# Designing a nanobody against Selenoprotein W: a review of the interface

## The target and its site

The target was Selenoprotein W from the diatom *Nitzschia inconspicua*, a member of a family of small proteins linked to redox chemistry; the sequence used may be one domain of it.

Target sequence: MTKLKVQVQYCGYGKYYRGLKKWLEEQPDLADQIEIEGVEDRGVTGNFEIRIGPDRKLIHSKRTRGQGRAESTQERAVIAELIQDYIDENQ

The site combined three kinds of surface. Strand residues Lys57, Leu58 and Ile59 offered a positive charge, exposed backbone and greasy side chains. A loop contributed Thr64, Arg65 and Gln67. Helical residues included the hydrophobic Val78 and Leu82 and the acidic Glu81, Asp85 and Glu89.

The binder was a nanobody of 112 residues, numbered sequentially along the chain rather than by an antibody scheme.

Starting binder sequence: EVQLVESGGGLVQAGGSLRLSCVASGILLIDHNMAWYRQPPGNERDWVATIIGKKGIYADSVKGRFTVSRDNAKNTLYLQMNSLEPEDTATYYCWDEDIDIWGQGTLVTVSS

Co-folded model of the target and the binder:
């Protein structure tokens, strides 16, 4: 089965992207099911946007929703839950 | 033609409740990310809530007071607003995030 693509689009927040990636890869129920890709913007955009799957569902948005940079345990838990829900609904 | 039509807005006293509806035609809302935004008078449009699958996520300013939901059989998105405050006064917009279509808005006025 193809792993679920998780794309993190960011501007200057590489530390936060790498922290989130490592944390998600340490989640035993998710690690084998997802492939995490970072896409760094070429300008100052303020983005930290997480999209999943072939339909590119937006599960986290700093730009449009004012959410953070996925550094808190609360934000990470919500992101993981939404990823798992997507997997469960699309398998 | 694809349309989103909001309803349920009006004048309400502080502490009161309202339920907004957003009815879709021309598309089915099932599996779409759907959102509520609001634009206070003289201000920018602010995110309120998004429903992803069956889960609602909320702006901090409304968390615990507002609930987003959908009824797939009626092709309708809802926003239940409780414990309303004057600061909730705004035009509320429904947005289908997957296809980037907005409704025309419904005005909510919360009086002191």
């Amino acid at each position: 089965m193809t792993k679920l693509k998780v794309q993190v689009q960011y501007c200057g927040y590489g530390k936060y992207y790498r922290g989130l990636k490592k944390w998600l890869e340490e989640q035993p129920d998710l690690a084998d099911q997802i492939e995490i890709e970072g896409v760094e913007d070429r300008g100052v955009t303020g983005n930290f946007e997480i999209r999943i799957g072939p339909d590119r569902k937006l599960i986290h948005s700093k730009r449009t929703r004012g959410q953070g940079r996925a550094e808190s345990t609360q934000e990470r838990a919500v992101i993981a839950e939404l990823i798992q829900d997507y997997i469960d609904e699309n398998q | 033609e694809v349309q989103l039509v909001e309803s349920g807005g009006g004048l309400v006293q502080a502490g009161g409740s309202l339920r907004l509806s957003c009815v879709a035609s021309g598309i089915l809302l099932i599996d779409h990310n759907m959102a509520w935004y609001r634009q206070p008078p003289g201000n920018e449009r602010d995110w309120v809530a998004t429903i992803i699958g069956k889960k609602g996520i909320y702006a901090d300013s409304v968390k615990g007071r507002f609930t987003v939901s959908r009824d797939n059989a009626k092709n309708t998105l809802y926003l239940q607003m409780n414990s309303l405050e004057p600061e909730d006064t705004a035009t509320y917009y429904c947005w289908d995030e997957d296809i980037d279509i907005w409704g025309q808005g419904t005005l909510v006025t919360v009086s002191s």

In the starting model, CDR1 of the binder met the target's Lys57 and Leu58, CDR2 lay against Ile59, Arg65, Glu81 and Leu82, and CDR3 placed Glu97 and Asp98 near Arg65 and Lys57. Framework residues Tyr37 and Trp47 touched the Thr64 to Arg65 loop.

The structures were predicted, and the verdicts on binding were computed from how those predicted interfaces scored; nothing was measured. Each variant was built on the current lead and replaced it only if predicted to bind better.

## CDR2 facing the acidic helical residues

The first variant carried Gly53Pro, in CDR2. Gly53 had no steady contact with the target. Predicted affinity was lower, so the starting design remained the current lead. The new proline could not be placed reliably; a rigid ring may have suited this flexible glycine position poorly.

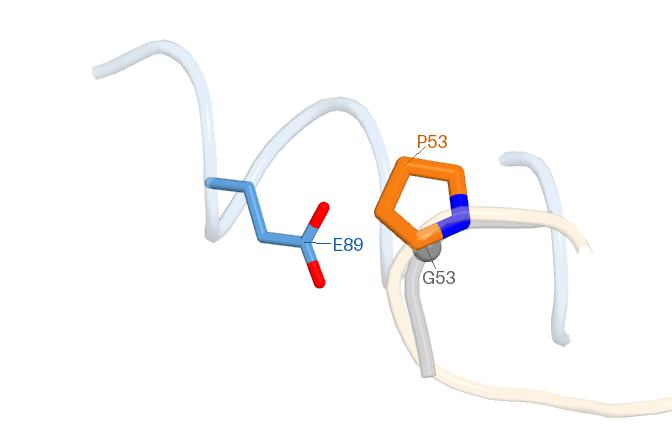
Gly53Pro near target Glu89, laid onto the earlier pose, with the old side chain gray, the new one orange and the target blue. Only one of the repeated predictions is pictured each time, with dashes for its possible hydrogen bonds; only those that persist from model to model count as bonds in the text.

The next variant combined Asn33Ser in CDR1, Ile57Leu in CDR2 and Asp98Tyr in CDR3. Asn33 packed against Lys57 and its side chain hydrogen-bonded to the backbone of Leu58, Ile57 lay on Arg65, and Asp98 formed a salt bridge with Lys57. Predicted affinity was lower, and the lead stood. No dependable pose showed what replaced those contacts. Losing the negative charge opposite Lys57 may have contributed, but the three mutations cannot be separated.

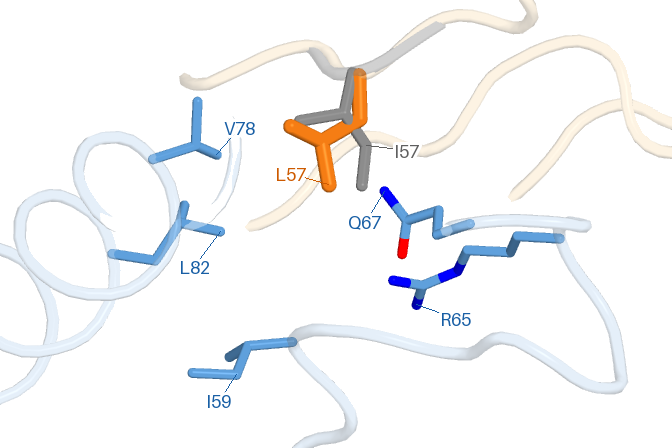
Ile57Leu, laid onto the earlier pose, with target residues Ile59, Arg65, Gln67, Val78 and Leu82.

Lys55Arg came next. Lys55 in CDR2 packed against Glu81 and Leu82 and made a salt bridge with Glu81. Predicted affinity was much higher, and Arg55 was carried forward. It kept the earlier contacts and added a salt bridge with Asp85. The likely reason is that arginine's larger charged group could serve two acids at once.

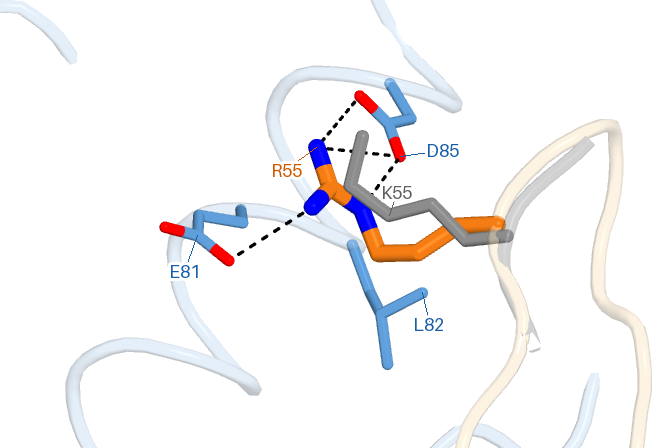
Lys55Arg with target residues Glu81, Leu82 and Asp85.

## CDR2 beside the Arg65 loop

Ile57Val was then tried alone. Ile57 still packed on the target's Arg65. Predicted affinity was much lower, and the mutation was dropped. With no reliable pose for Val57, the contacts could not explain so large a fall from the loss of one methylene group.

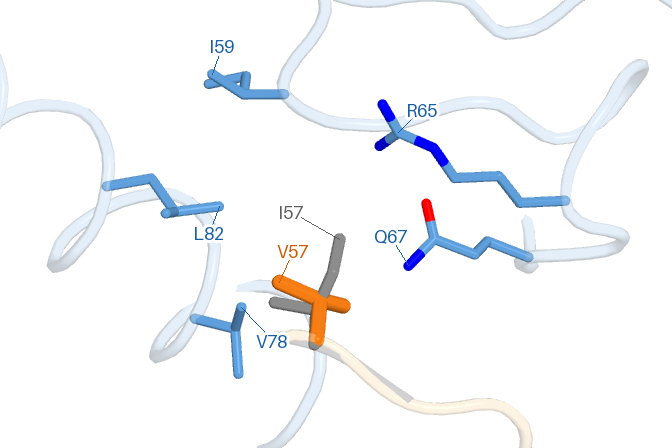
Ile57Val, laid onto the earlier pose, with target residues Ile59, Arg65, Gln67, Val78 and Leu82.

The following variant joined Ile57Val to Gly53Asn and Asp98Asn. Gly53 now brushed Glu89, Ile57 packed on Arg65, and Asp98 held its salt bridge with Lys57. Predicted affinity was much lower, leaving the lead unchanged. The new contacts were unresolved. Asparagine at 98 is neutral and could not have kept the salt bridge, though its share of the loss is unknown.

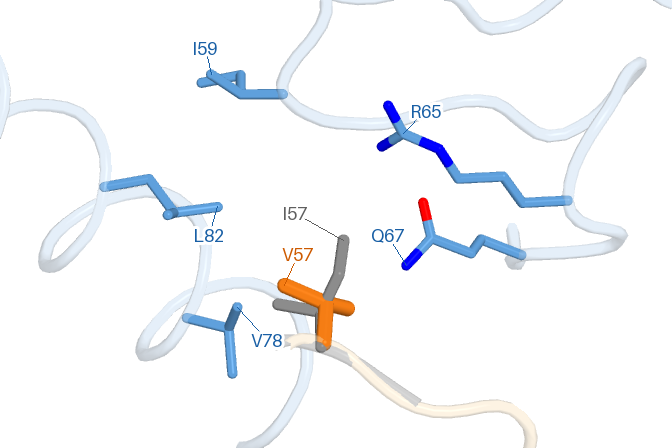
Ile57Val, laid onto the earlier pose, beside target residues Ile59, Arg65, Gln67, Val78 and Leu82.

Another combination held Thr50Ser in CDR2 with Glu97Ser and Asp98Asn in CDR3. Thr50 made slight contact with Arg65; Glu97 packed on Leu58 and formed a salt bridge with Arg65; Asp98 paired with Lys57. Predicted affinity was much lower, and all three were discarded. Their new positions were not modelled with confidence. Two acids facing two basic target residues had been neutralised together, which probably hurt.

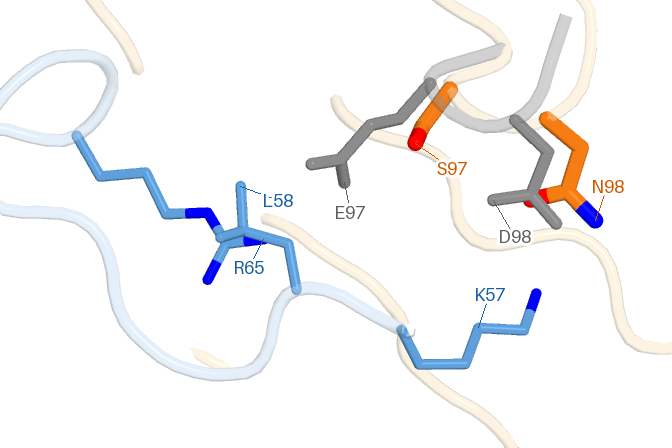
Glu97Ser and Asp98Asn, laid onto the earlier pose, with target residues Lys57, Leu58 and Arg65.

Gly53Thr put a branched side chain where Gly53 only grazed Glu89. Predicted affinity was much lower, and glycine was retained. The model offered no trustworthy contacts for Thr53, but added bulk at a position that had none is a plausible cause.

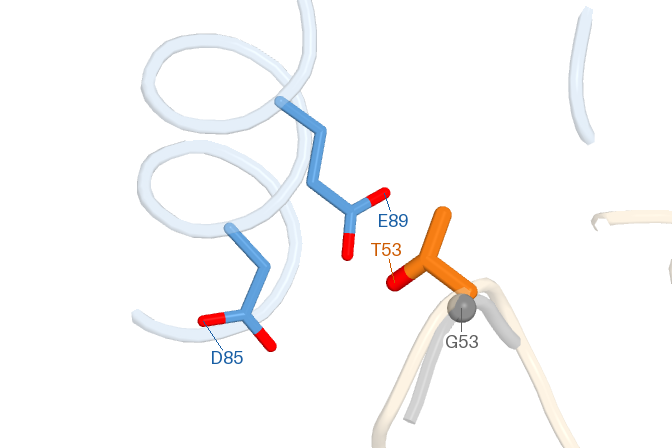
Gly53Thr, laid onto the earlier pose, with target residues Asp85 and Glu89.

The next variant brought Ile57Val back alongside Leu28Pro and Leu29Ile in CDR1. Neither leucine had a steady target contact, while Ile57 packed on Arg65. Predicted affinity was higher, and all three mutations entered the lead. Pro28 and Ile29 still made no steady contact; Val57 lightly touched Gln67, Val78 and Leu82, and the unchanged Thr50 now packed on Arg65. Since Ile57Val had done badly alone, its effect appeared to depend on context, and the contacts do not show which mutation helped.

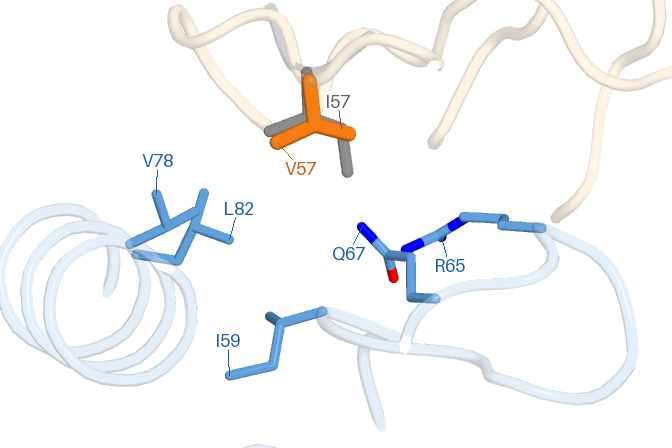
Ile57Val with target residues Ile59, Arg65, Gln67, Val78 and Leu82.

Gly53Thr was repeated on this new background, where Gly53 again just brushed Glu89. Predicted affinity was once more much lower, and the lead kept its glycine. Thr53 had no reliable pose here either, so the same inference about unwelcome bulk applies.

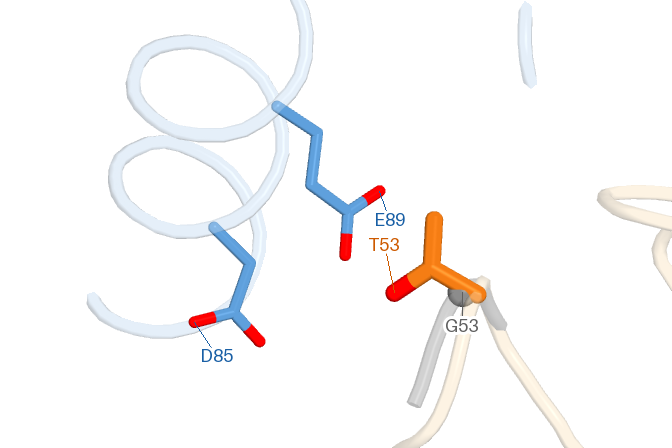
Gly53Thr on the later background, laid onto the earlier pose, with target residues Asp85 and Glu89.

Ile52Tyr changed a central CDR2 residue that packed on Ile59 and Leu82. Predicted affinity was much lower, and Ile52 stayed. No credible placement emerged for the tyrosine. Its larger, more polar side chain probably suited this greasy patch less well.

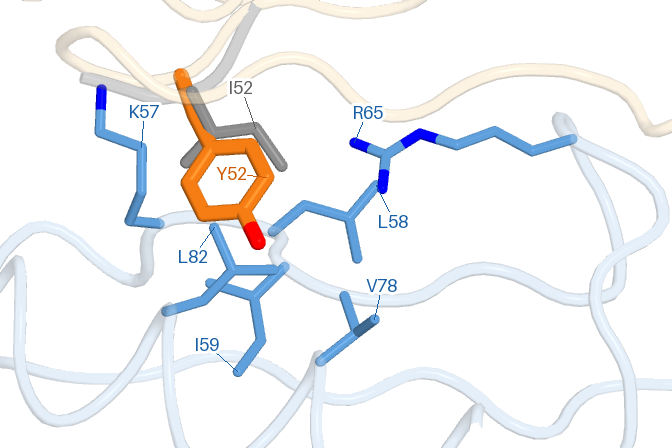
Ile52Tyr, laid onto the earlier pose, with target residues Lys57, Leu58, Ile59, Arg65, Val78 and Leu82.

## CDR1 and CDR3 around Lys57

His32Phe altered a CDR1 residue in marginal contact with Lys57. Predicted affinity was much lower, and the histidine was kept. Phe32 could not be positioned confidently. Phenylalanine lacks histidine's polar ring nitrogens, but such a slight starting contact does not explain the size of the drop.

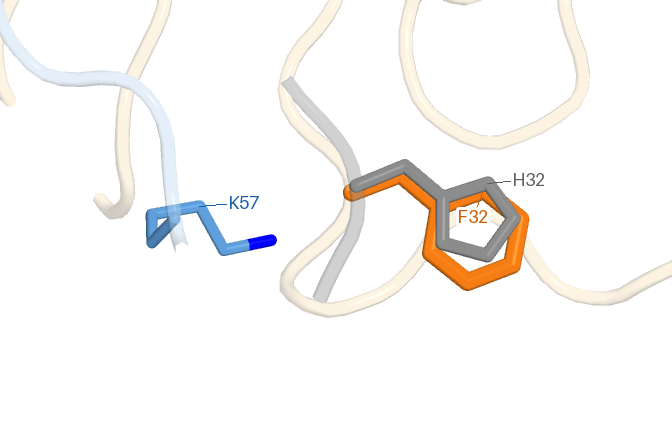
His32Phe, laid onto the earlier pose, with target Lys57.

Ile30Arg, also in CDR1, replaced a residue without steady target contact. Predicted affinity was higher, and Arg30 joined the lead. The arginine made no steady contact itself. Elsewhere, Ile52 gained packing on Lys57, while Asn33 lost its packing there and Asp98 lost its salt bridge with the same lysine. These mixed changes leave the gain unexplained.

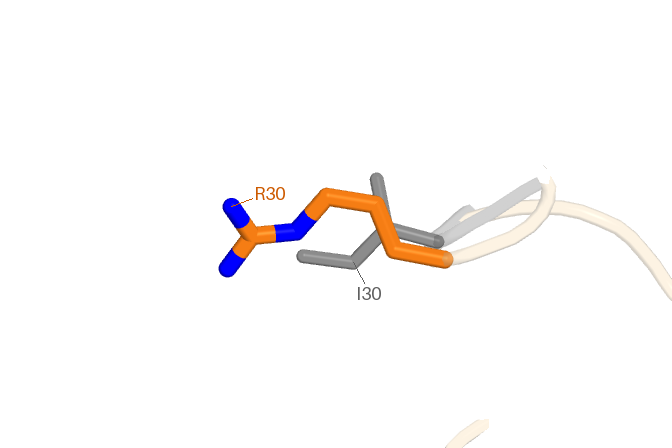
Ile30Arg, with no target residue close enough to be drawn.

Asp98Tyr was then tested by itself. In the current lead, Asp98 only skimmed Lys57. Predicted affinity was much lower, and aspartate remained. The new contacts were unresolved, but replacing an acid with a bulky neutral ring beside a lysine was probably unfavourable.

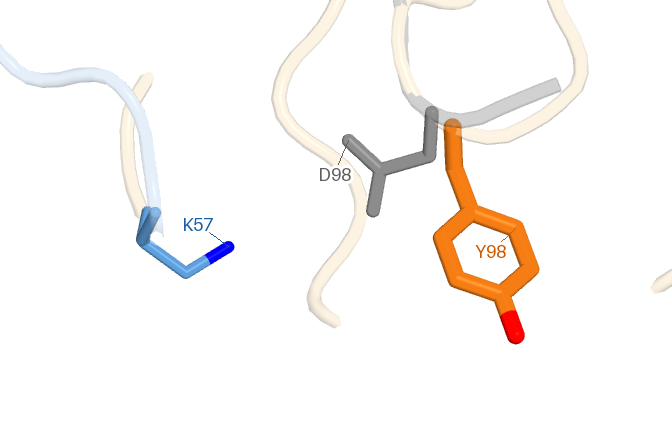
Asp98Tyr, laid onto the earlier pose, with target Lys57.

## Returning to Arg65, Lys57 and the acids

Thr50Ser was isolated next. Thr50 packed on Arg65. Predicted affinity was lower, so threonine was kept. Ser50 had only a faint contact with Arg65, consistent with the loss of threonine's methyl group.

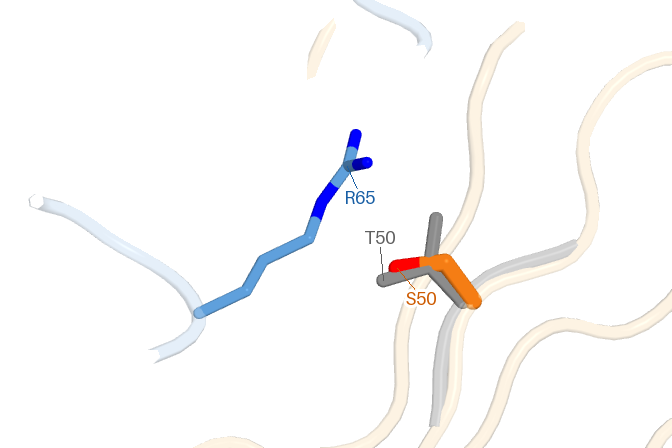
Thr50Ser with target Arg65.

A further variant combined Asp31Lys, Ile52Leu and Arg55Trp. Asp31 used its backbone to hydrogen-bond with Lys57; Ile52 packed on Lys57, Ile59 and Leu82; Arg55 packed on Glu81 and Leu82 and bridged Glu81 and Asp85. Predicted affinity was much lower, and none was carried forward. Lys31 kept the backbone bond and packed on Glu89, Leu52 met Arg65 and Leu82, and Trp55 packed on Val78 and Glu81. Lys54 gained a salt bridge with Glu81, Asp98 regained one with Lys57, and Val57 packed on Gln67. Lost were Tyr37's bond to the Thr64 backbone, Trp47's packing on Gln67 and Glu97's packing on Leu58. Neutral tryptophan could not replace arginine's two salt bridges, a likely part of the loss.

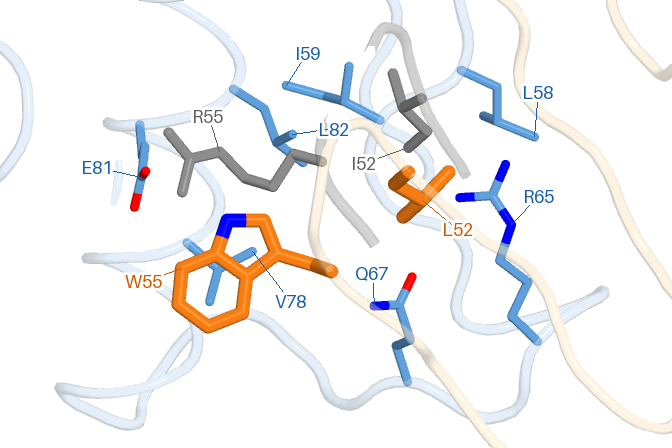
Ile52Leu and Arg55Trp with target residues Leu58, Ile59, Arg65, Gln67, Val78, Glu81 and Leu82.

Asp31Ser tested the CDR1 position alone, where the existing contact was the backbone hydrogen bond to Lys57. Predicted affinity was essentially unchanged, and the lead kept Asp31. Ser31 preserved that bond, which may be why the swap was tolerated. Asp98 regained its salt bridge with Lys57, while Ile52 lost its packing on that residue.

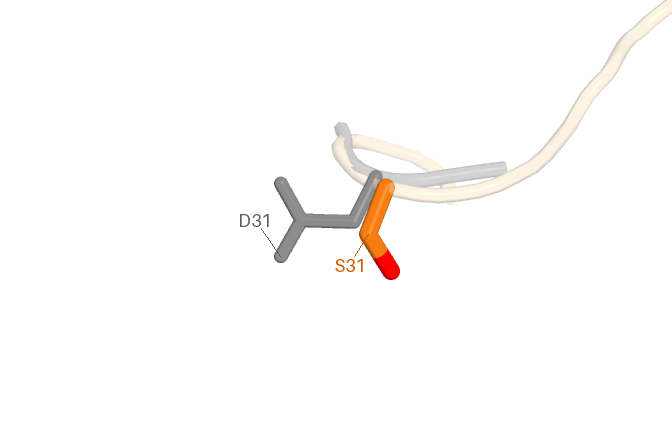
Asp31Ser, with no target residue close enough to be drawn.

Asp31Ile, Gly53Arg and Arg55Lys were then combined. Asp31 held its backbone bond to Lys57, Gly53 grazed Glu89, and Arg55 engaged Glu81, Leu82 and Asp85. Predicted affinity was much lower, and the lead was unchanged. Ile31 kept the backbone bond, Arg53 packed on Tyr86 and Glu89 and bridged Glu89, and Lys55 kept Glu81 and Leu82 but lost Asp85. Asp98 again bridged Lys57, and Ile52 no longer packed there. The lost Asp85 salt bridge may have mattered, but the mutations came together; extra contacts at 53 did not rescue the variant.

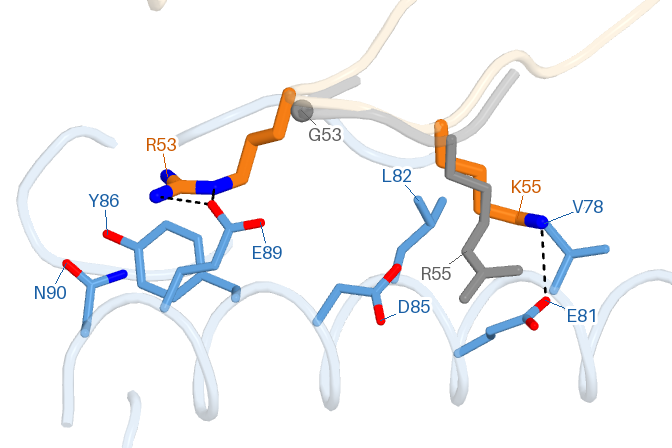
Arg55Lys and Gly53Arg with target residues Val78, Glu81, Leu82, Asp85, Tyr86, Glu89 and Asn90.

Arg55His isolated the position that packed on Glu81 and Leu82 and bridged Glu81 and Asp85. Predicted affinity was much lower, and arginine stayed. His55 packed only on Leu82, although Asp98 regained its Lys57 salt bridge. Histidine is shorter and often neutral, which fits the loss of both acidic partners.

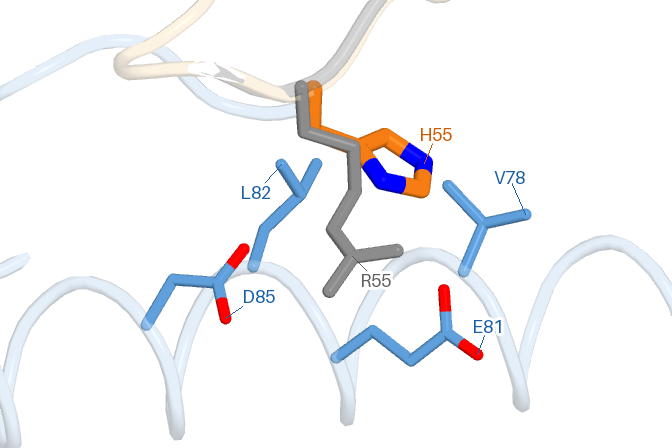
Arg55His with target residues Val78, Glu81, Leu82 and Asp85.

Asn33Trp, in CDR1, replaced the side chain that hydrogen-bonded to the backbone of Leu58. Predicted affinity was much lower, and Asn33 was retained. Trp33 had no dependable pose; losing the asparagine's compact amide probably cost that hydrogen bond.

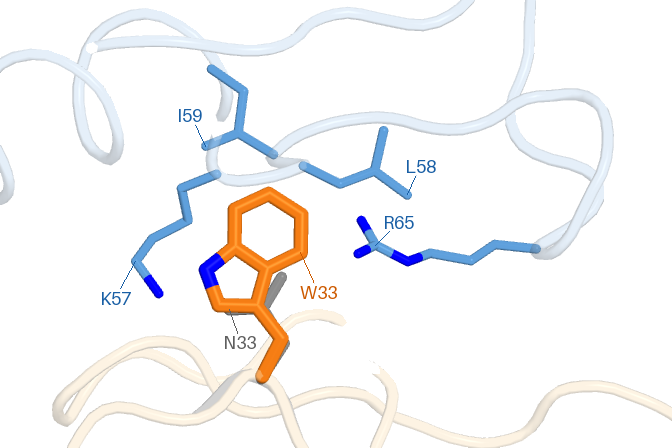
Asn33Trp, laid onto the earlier pose, with target residues Lys57, Leu58, Ile59 and Arg65.

## The overall best and what this target wants

The overall best design was the lead set by Ile30Arg. It carried Leu28Pro, Leu29Ile, Ile30Arg, Lys55Arg and Ile57Val, and its predicted affinity was much higher than the starting design's. Confidence in its modelled interface was moderate.

Final binder sequence: EVQLVESGGGLVQAGGSLRLSCVASGIPIRDHNMAWYRQPPGNERDWVATIIGKRGVYADSVKGRFTVSRDNAKNTLYLQMNSLEPEDTATYYCWDEDIDIWGQGTLVTVSS

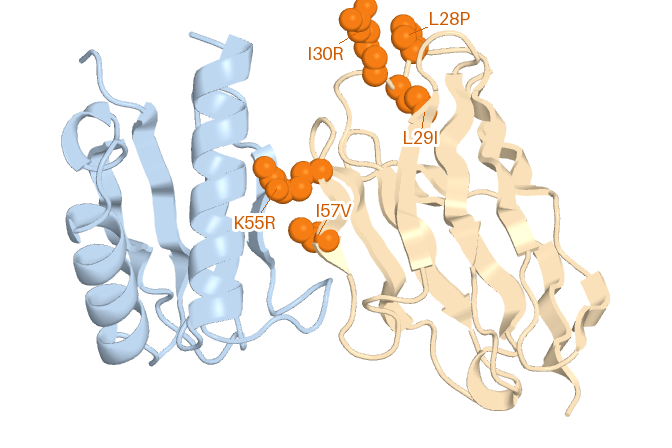
The whole final complex, with the target pale blue, the binder pale orange and the side chains changed from the start shown as orange spheres.

The predictions favor an arginine at binder position 55, where it can pair with target Glu81 and Asp85. Lysine reached only Glu81, and histidine made neither salt bridge. Tryptophan also failed there, though only in company.

Position 52 favors isoleucine against Ile59 and Leu82; tyrosine was poor, and leucine was tried only within a losing combination. Threonine at 50 is preferred over serine for packing on Arg65. Glycine at 53 looks worth protecting, since every replacement tried, alone or combined, was predicted to be worse, even one that gained contacts.

Around the strand, asparagine at 33 suits the Leu58 backbone. An acid at 98 is favored near Lys57, although its salt bridge came and went without tracking predicted affinity. Glu97 is a sensible acid to keep against Arg65, but it was never tested alone. Position 31 works through its backbone, and serine was tolerated there. Histidine at 32 is best kept, for reasons the contacts leave unclear.

Some lessons remain open. Valine at 57 was harmful alone yet part of a successful combination, so it should be judged in context. The changes at 28, 29 and 30 accompanied gains without touching the target steadily. Tyr37 and Trp47 contribute modelled contacts but were never varied. Overall, the predictions favor matching charges and compact side chains, and advise against bulk at 53, neutral replacements at 55 and an aromatic residue at 33 or 98.